A leucine near the end of a helix sat in the middle of the site, where the target chain turned through a short loop into an exposed strand. The target was a BON domain protein from Planctomycetaceae, and the binder was a nanobody.

Target sequence: MELQKEARIVLAPNPEHQLIARIKRVLRSTGYDALSHIRVAVEQNVVRLEGQVPTYFLKQVAQTQVLSINEVRSVINNLVVEDGYVGHF

Starting nanobody: EVQLVESGGGVVQPGGSLRLSCAASGFTLGTHPMRWYRQAAGIERELIASINWGGRTDYADSVKGRFTISRDNSENTMYLQMNSLRAEDTGLYYCVKFVLISPRSNYAGKVWGQGTLVTVSS

Folding the sequences together gives this model.
Amino acid sequence: MELQKEARIVLAPNPEHQLIARIKRVLRSTGYDALSHIRVAVEQNVVRLEGQVPTYFLKQVAQTQVLSINEVRSVINNLVVEDGYVGHF
Amino acid sequence: EVQLVESGGGVVQPGGSLRLSCAASGFTLGTHPMRWYRQAAGIERELIASINWGGRTDYADSVKGRFTISRDNSENTMYLQMNSLRAEDTGLYYCVKFVLISPRSNYAGKVWGQGTLVTVSS
């Protein structure tokens, strides 16, 4: 009986794909449009953030929101502040 | 060195209250975002309460209205006040500090305390 139920197993989405989707949802929920366009990659629950944000504040918001997700071990924050001069100190 | 020490866990009856403490050393608590997580047996850790730079707080739906996160900067200590406790609140409770990016590294992570056990049983 239990073996028959295994034949109904649908291929589950890649766990990293599920985490990426949750991260993007979290970033959209901040209400800051700039965070909706961040590229997100996940490997072994380490999150890499790529793209541009207009301020250092938003660079910090992005990593803090992502770190709050339990499955996220750490964040590699490669976001570039597109105004530059504030973040070049 | 950054350290977080949780205390205040114990055994309590349903409907009871507990206050957890997270004593911080090696940094000034009131300037950092902090989190409370809990882990029940057989379940992955759950984020339950947050406090951010401006003092804004957020809670998981499972604890909203019953739990309150706060901090006392004069004691460098964060608290979790837990009221109307239920059996499903049983678990190990952790406080967490985020390690933010630095001039040397674009790496950000979490520092965990050791946890304090809360048991809600009749």

Every structure and binding outcome here came from computational prediction rather than measurement. Numbering runs sequentially along each chain and follows no antibody scheme.

At the start, the binder's Pro33, Trp53 and Phe98 lay against the helix around target Thr64, with Phe98 also reaching that leucine, Leu67. Binder residues 106 to 108 ran alongside the strand, and Lys110 pointed into the turn. Each round modified the parent sequence, meaning the best design up to that point.

Round 1 changed Phe98 to Leu and Asn106 to Gly, and the variant was predicted to bind more weakly than the parent sequence. In CDR3, Phe98 had covered target Thr64, Leu67 and Ser68, while Asn106 had hydrogen-bonded to Asn77 and Asn78. The variant could not be placed reliably, and either a lost ring or a looser backbone might have been responsible.

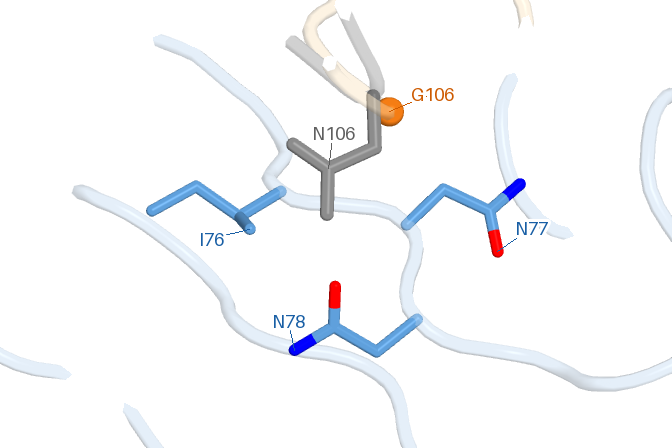
Asn106 to Gly, with the old side chain in gray, the new residue in orange, and target Ile76, Asn77 and Asn78 in blue. Throughout, dashed lines are the polar contacts of just the one model drawn; a bond that most other predictions lack is treated as absent in the text.

With Ile101 to Leu in round 2, binding would probably have been compromised. This CDR3 isoleucine had rested against target Tyr56, Lys59 and Gln63. The leucine variant gave no dependable complex, so the contacts did not explain why a shift in branching mattered.

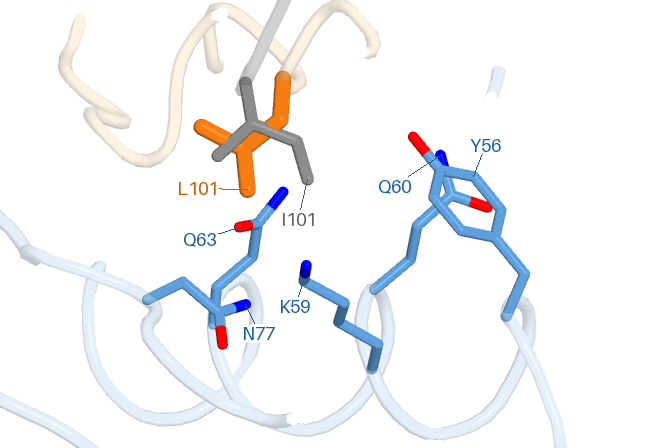
Ile101 to Leu beside target Tyr56, Lys59 and Gln63.

Round 3 introduced Trp53 to Tyr, and what came back was a decline in predicted binding. The CDR2 tryptophan had lain across target Gln60 and Thr64. With tyrosine the binding mode was uncertain, perhaps because the smaller ring covered less of the helix.

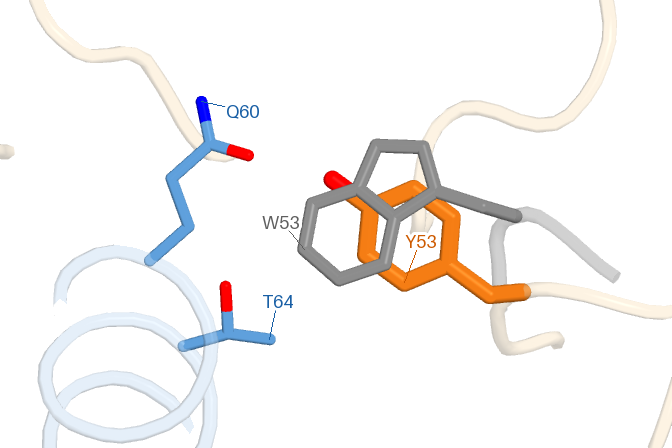
Trp53 to Tyr with target Gln60 and Thr64.

The round 4 variant, Pro33 to Thr with Asn106 to Ser, was expected to bind far more weakly. Pro33 in CDR1 had touched target Thr64, and Asn106 had paired with the backbone of Asn77. No convincing arrangement emerged. Losing proline's rigidity may have hurt, but that could not be separated from the serine's effect.

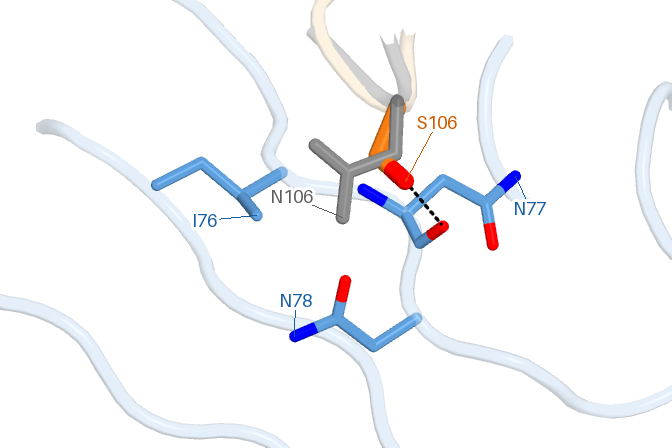
Asn106 to Ser alongside target Ile76, Asn77 and Asn78.

Round 5 combined Asn106 to Glu, Tyr107 to Gly and Lys110 to Met, which would probably have damaged binding severely. Tyr107 had hydrogen-bonded to target Ser74, and Lys110 to the backbone of Leu67, Ile69 and Val72. Carbonyls exposed at a helix end suit an ammonium group, which methionine lacks. With the strand contacts altered too and no trustworthy complex, the cause stayed open.

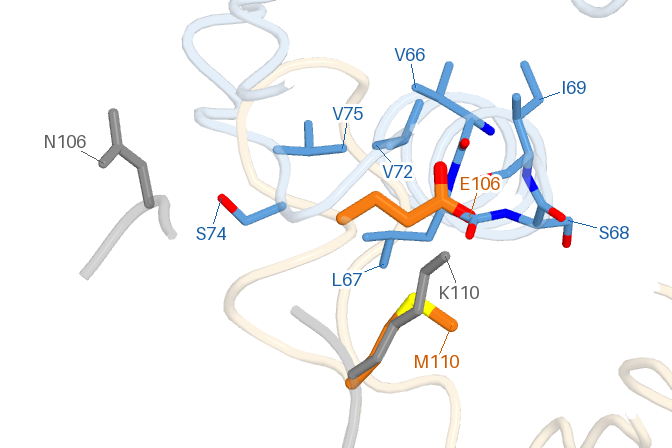
Lys110 to Met and Asn106 to Glu, overlaid on the earlier pose with target Leu67, Ile69 and Val72.

Putting in Phe98 to Ile and Tyr107 to Gly in round 6 brought a steep fall in predicted binding. This removed one aromatic ring from the target helix and another from target Ser74. The nanobody found no clear placement, plausibly because both sides of the site lost packing together.

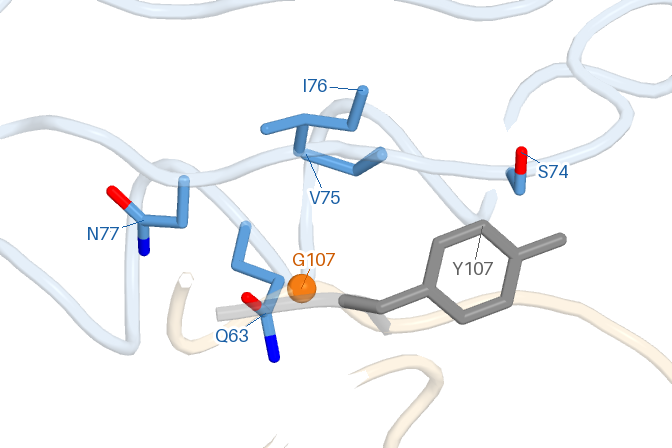
Tyr107 to Gly next to target Ser74, Val75 and Ile76.

In round 7, the variant carrying Phe98 to Trp and Lys110 to Glu was predicted to bind much more weakly. Both original residues had contacted target Leu67, and their replacements could not be located with confidence. Glutamate would presumably have repelled the carbonyl oxygens that lysine had bonded to, and tryptophan may have crowded the helix.

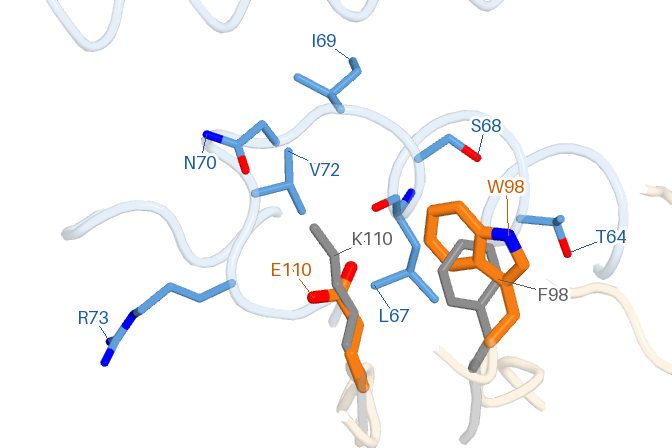
Lys110 to Glu and Phe98 to Trp, superimposed on the earlier pose with target Thr64, Leu67 and Val72.

With Leu100 to Phe and Lys110 to Glu in round 8, modelled binding was badly compromised. Leu100 in CDR3 had only grazed target Gln60, Gln63 and Thr64. No reliable complex formed, and the charge reversal at the turn was again a natural suspect, though it had not been tested alone.

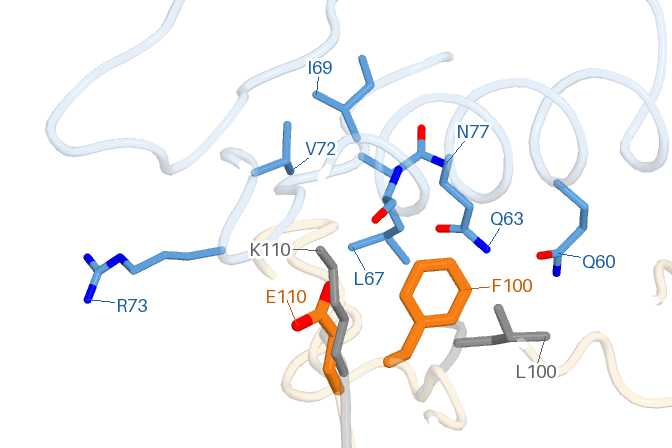
Lys110 to Glu and Leu100 to Phe, set on the earlier pose with target Gln63, Leu67 and Val72.

Round 9 introduced Ala108 to Pro, and the result was a large drop in predicted binding. Ala108 had sat against target Gln63 and made a main-chain hydrogen bond with Val75. Proline has no amide hydrogen and restricts the backbone, so it probably disrupted that pairing, although the model was too uncertain to show it.

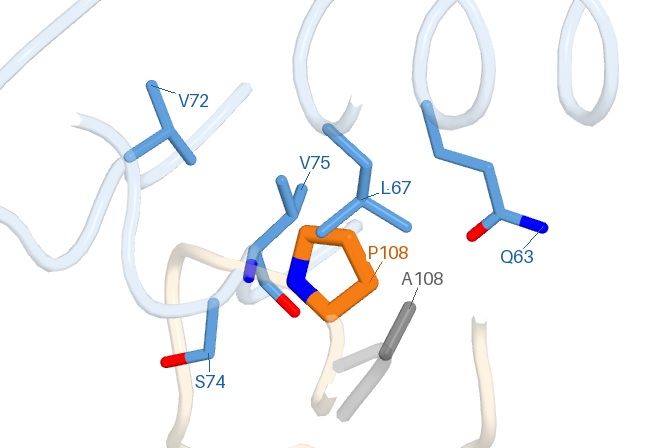
Ala108 to Pro, overlaid on the earlier pose with target Gln63, Leu67 and Val75.

The Ile101 to Thr variant of round 10 was predicted to bind more strongly than the parent sequence. Packing against target Tyr56, Lys59 and Gln63 gave way to a hydrogen bond with Gln63. A small hydroxyl side chain seemed to suit this polar stretch of helix, and Thr101 was carried forward.

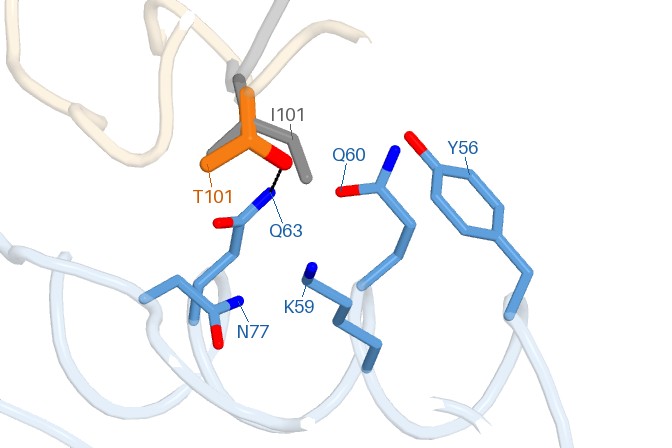
Ile101 to Thr among target Tyr56, Lys59 and Gln63.

With Thr101 to Ser and Tyr107 to Arg in round 11, binding would probably have improved. Serine kept the bond to target Gln63. Tyr107 had packed against target Ser74 and Ile76 in the parent sequence, whereas arginine, with its long stem and polar tip, leaned on Ile76 and hydrogen-bonded to Ser74. The binder's Leu100 also settled onto Gln63. Neither change could be credited alone, and both entered the parent sequence.

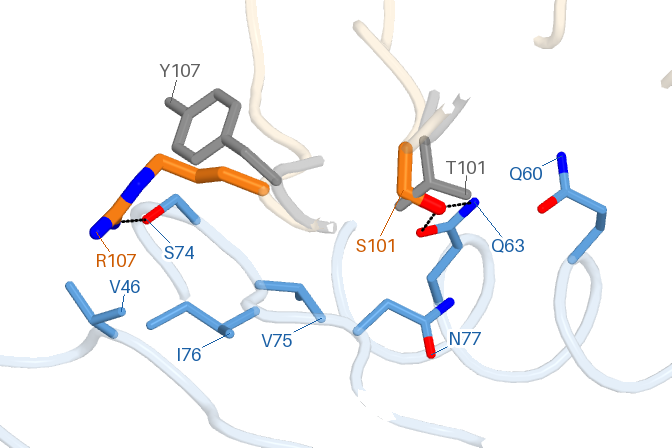
Thr101 to Ser and Tyr107 to Arg with target Gln63, Ser74 and Ile76.

Introducing Asn106 to Asp in round 12 gave a decline in predicted binding. Aspartate preserved the backbone pairing with target Asn77 and picked up contact with Ile76, but the hydrogen bond to Asn78 disappeared. The neutral amide, which can donate as well as accept, apparently fitted better than a carboxylate.

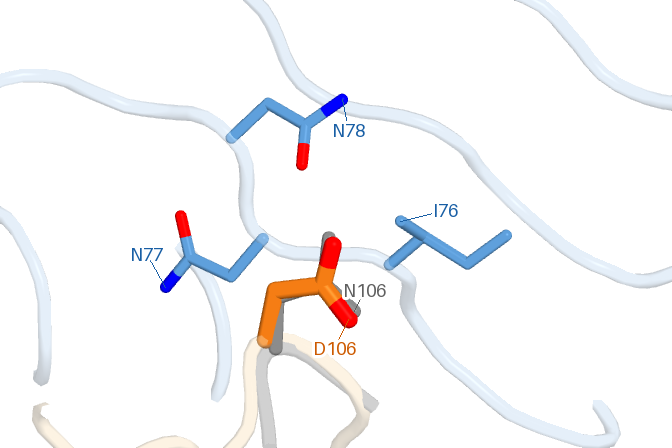
Asn106 to Asp beside target Ile76, Asn77 and Asn78.

The Leu100 to Ala variant of round 13 was expected to bind far more weakly. Leucine had been resting on target Gln63, and without it no credible complex appeared. That modest contact hardly accounted for so large an effect, so leucine may also have supported the shape of CDR3.

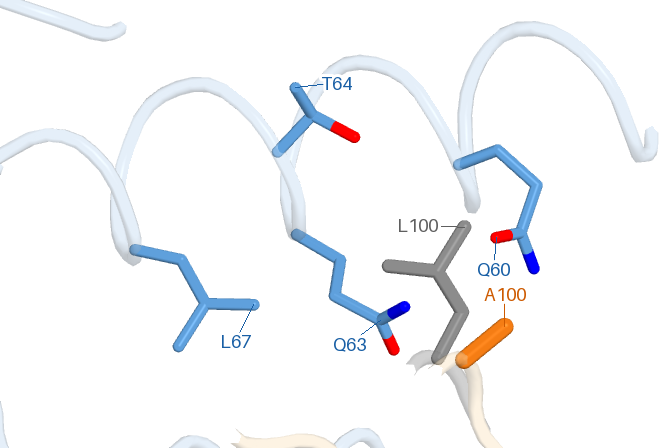
Leu100 to Ala facing target Gln60, Gln63 and Thr64.

With Ala108 to Phe in round 14, binding would probably have suffered greatly. Alanine's backbone had been paired with target Val75, and the variant had no well-defined position. There was likely too little room for a ring where the two main chains came so close.

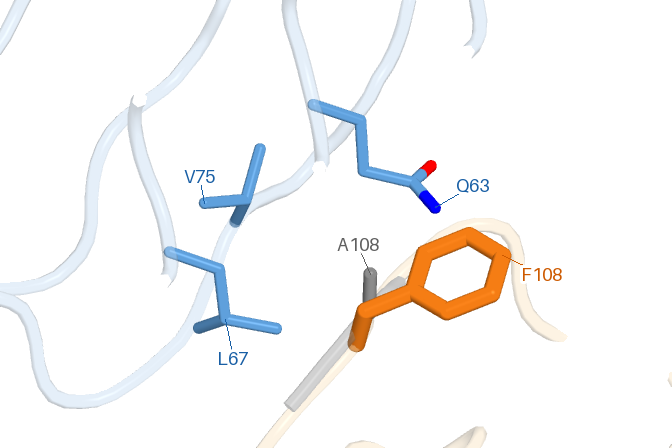
Ala108 to Phe near target Gln63, Leu67 and Val75.

Round 15 brought in Pro33 to Val, Asn106 to Glu and Lys110 to Arg, and predicted binding fell sharply. The original residues had engaged target Thr64, the strand and the turn respectively, with lysine by then also reaching the backbone of Asn70. Arginine kept the charge but may have been too broad for the turn, a tentative reading given the accompanying changes and an unresolved binding mode.

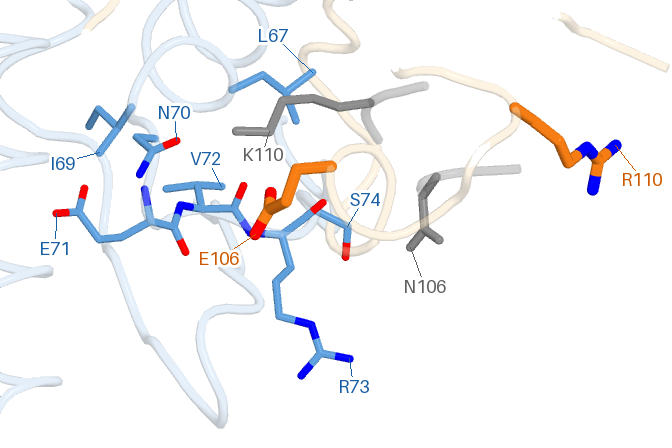
Lys110 to Arg and Asn106 to Glu, laid over the earlier pose with target Leu67, Ile69, Asn70 and Val72.

The round 16 variant, Leu100 to Tyr with Arg107 to His, was predicted to bind much more weakly. Yet tyrosine still met target Gln63, and histidine still hydrogen-bonded to Ser74 while packing against it and Ile76. The binder's Asn106 and Ala108 even gained packing on target Asn77 and Gln63. The contacts did not explain this result.

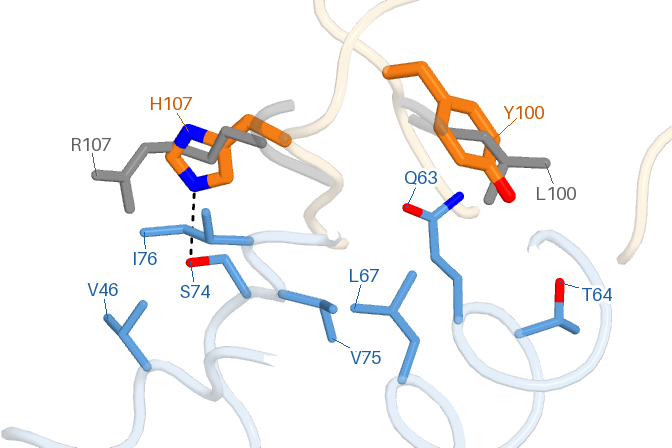
Arg107 to His and Leu100 to Tyr with target Gln63, Ser74 and Ile76.

In round 17, Pro33 to Gln, Trp53 to Asn and Ala108 to Ile would probably have impaired binding heavily. Polar groups replaced two rings that had covered target Thr64, and a branched side chain arrived at the pairing with Val75. Any of these could have contributed, and the model offered no firm placement.

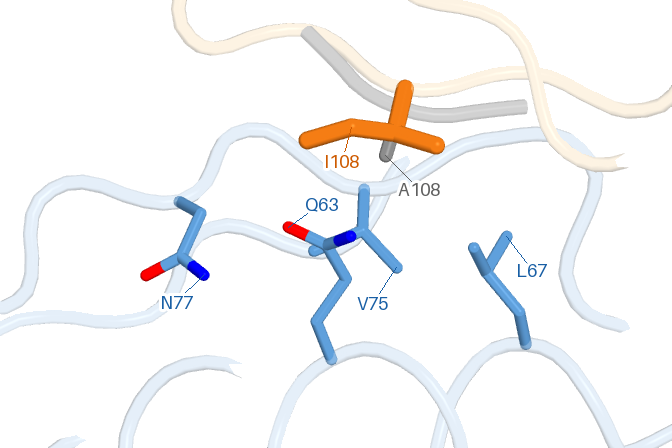
Ala108 to Ile close to target Gln63, Leu67 and Val75.

Round 18 introduced Asn106 to Asp and Arg107 to Val, and what followed was weaker predicted binding. The backbone bond to target Asn77 survived, but the bonds to Asn78 and Ser74 were lost, and valine only brushed the strand. Aspartate alone had already been unfavorable, so valine was not necessarily at fault.

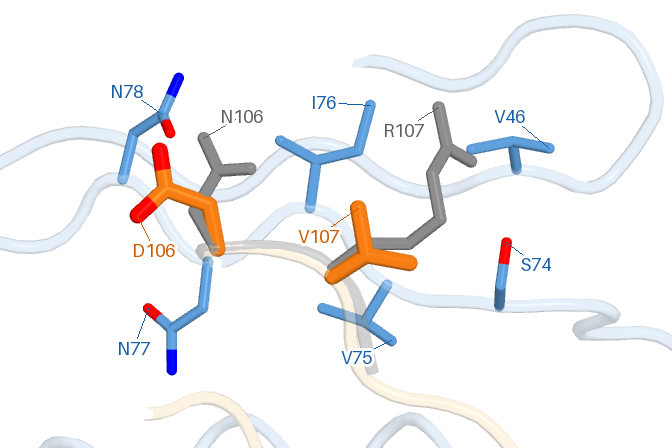
Asn106 to Asp and Arg107 to Val along target Ser74 through Asn78.

The round 19 variant, with Ser101 to Leu, Ser105 to Arg and Arg107 to Val, was predicted to bind more strongly, and all three changes were kept. Leu101 and Val107 gave up the hydrogen bonds to target Gln63 and Ser74 and merely skimmed the strand. Arg105 lightly touched target Ile76 and Asn78, where serine had made no steady contact. The binder's Asn106 and Ala108 gained packing on Asn77 and Gln63, while Leu100 eased off Gln63 and Asn106 lost its bond to Asn78. Valine's preference for extended backbones may have helped, but the contacts gave no clear explanation.

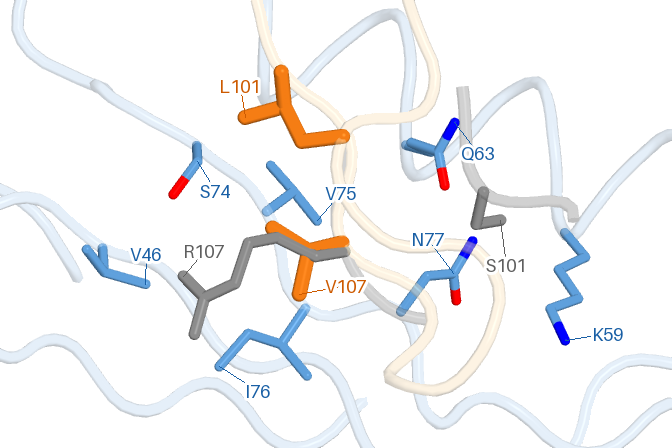
Arg107 to Val and Ser101 to Leu with target Gln63, Ser74 and Ile76.

That variant was the best overall, with predicted binding far better than at the start. Its net changes were Ile101 to Leu, Ser105 to Arg and Tyr107 to Val.

Final nanobody: EVQLVESGGGVVQPGGSLRLSCAASGFTLGTHPMRWYRQAAGIERELIASINWGGRTDYADSVKGRFTISRDNSENTMYLQMNSLRAEDTGLYYCVKFVLLSPRRNVAGKVWGQGTLVTVSS

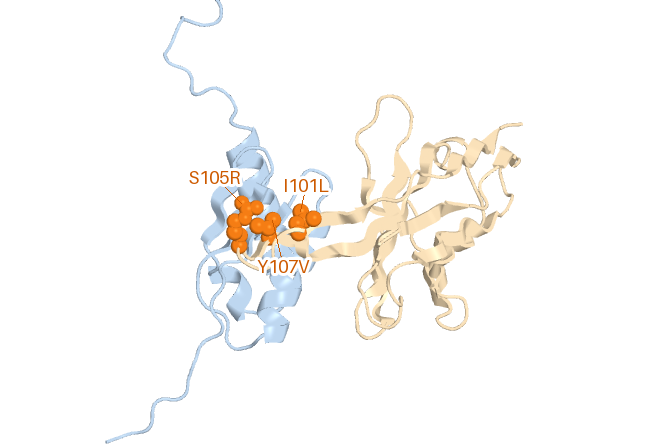
The whole final complex, with the target in pale blue, the binder in pale orange and side chains that differ from the start as orange spheres.

The predictions favored a binder that held the helix, turn and strand together. On the helix, that meant Pro33 and the aromatic Trp53 and Phe98 around target Thr64. At the turn, it meant Lys110 donating hydrogen bonds to backbone carbonyls. Every variant without that lysine fared far worse, although of these four positions only 53 was changed alone. The binder's Arg35, Tyr37 and Arg45 added hydrogen bonds to target Ser68 and Asn70 but were never varied.

Along the strand, the predictions favored backbone pairing through a neutral Asn106 and a small Ala108, with leucine retained at 100. Positions 101 and 107 were more accommodating but depended on context: leucine at 101 lost to isoleucine as a single change yet appeared in the best design, and both arginine and valine at 107 featured in improved variants. The things to avoid were proline or bulk at 108, an acid at 106, truncation at 100, a smaller ring at 53 and, most likely, any replacement of Lys110.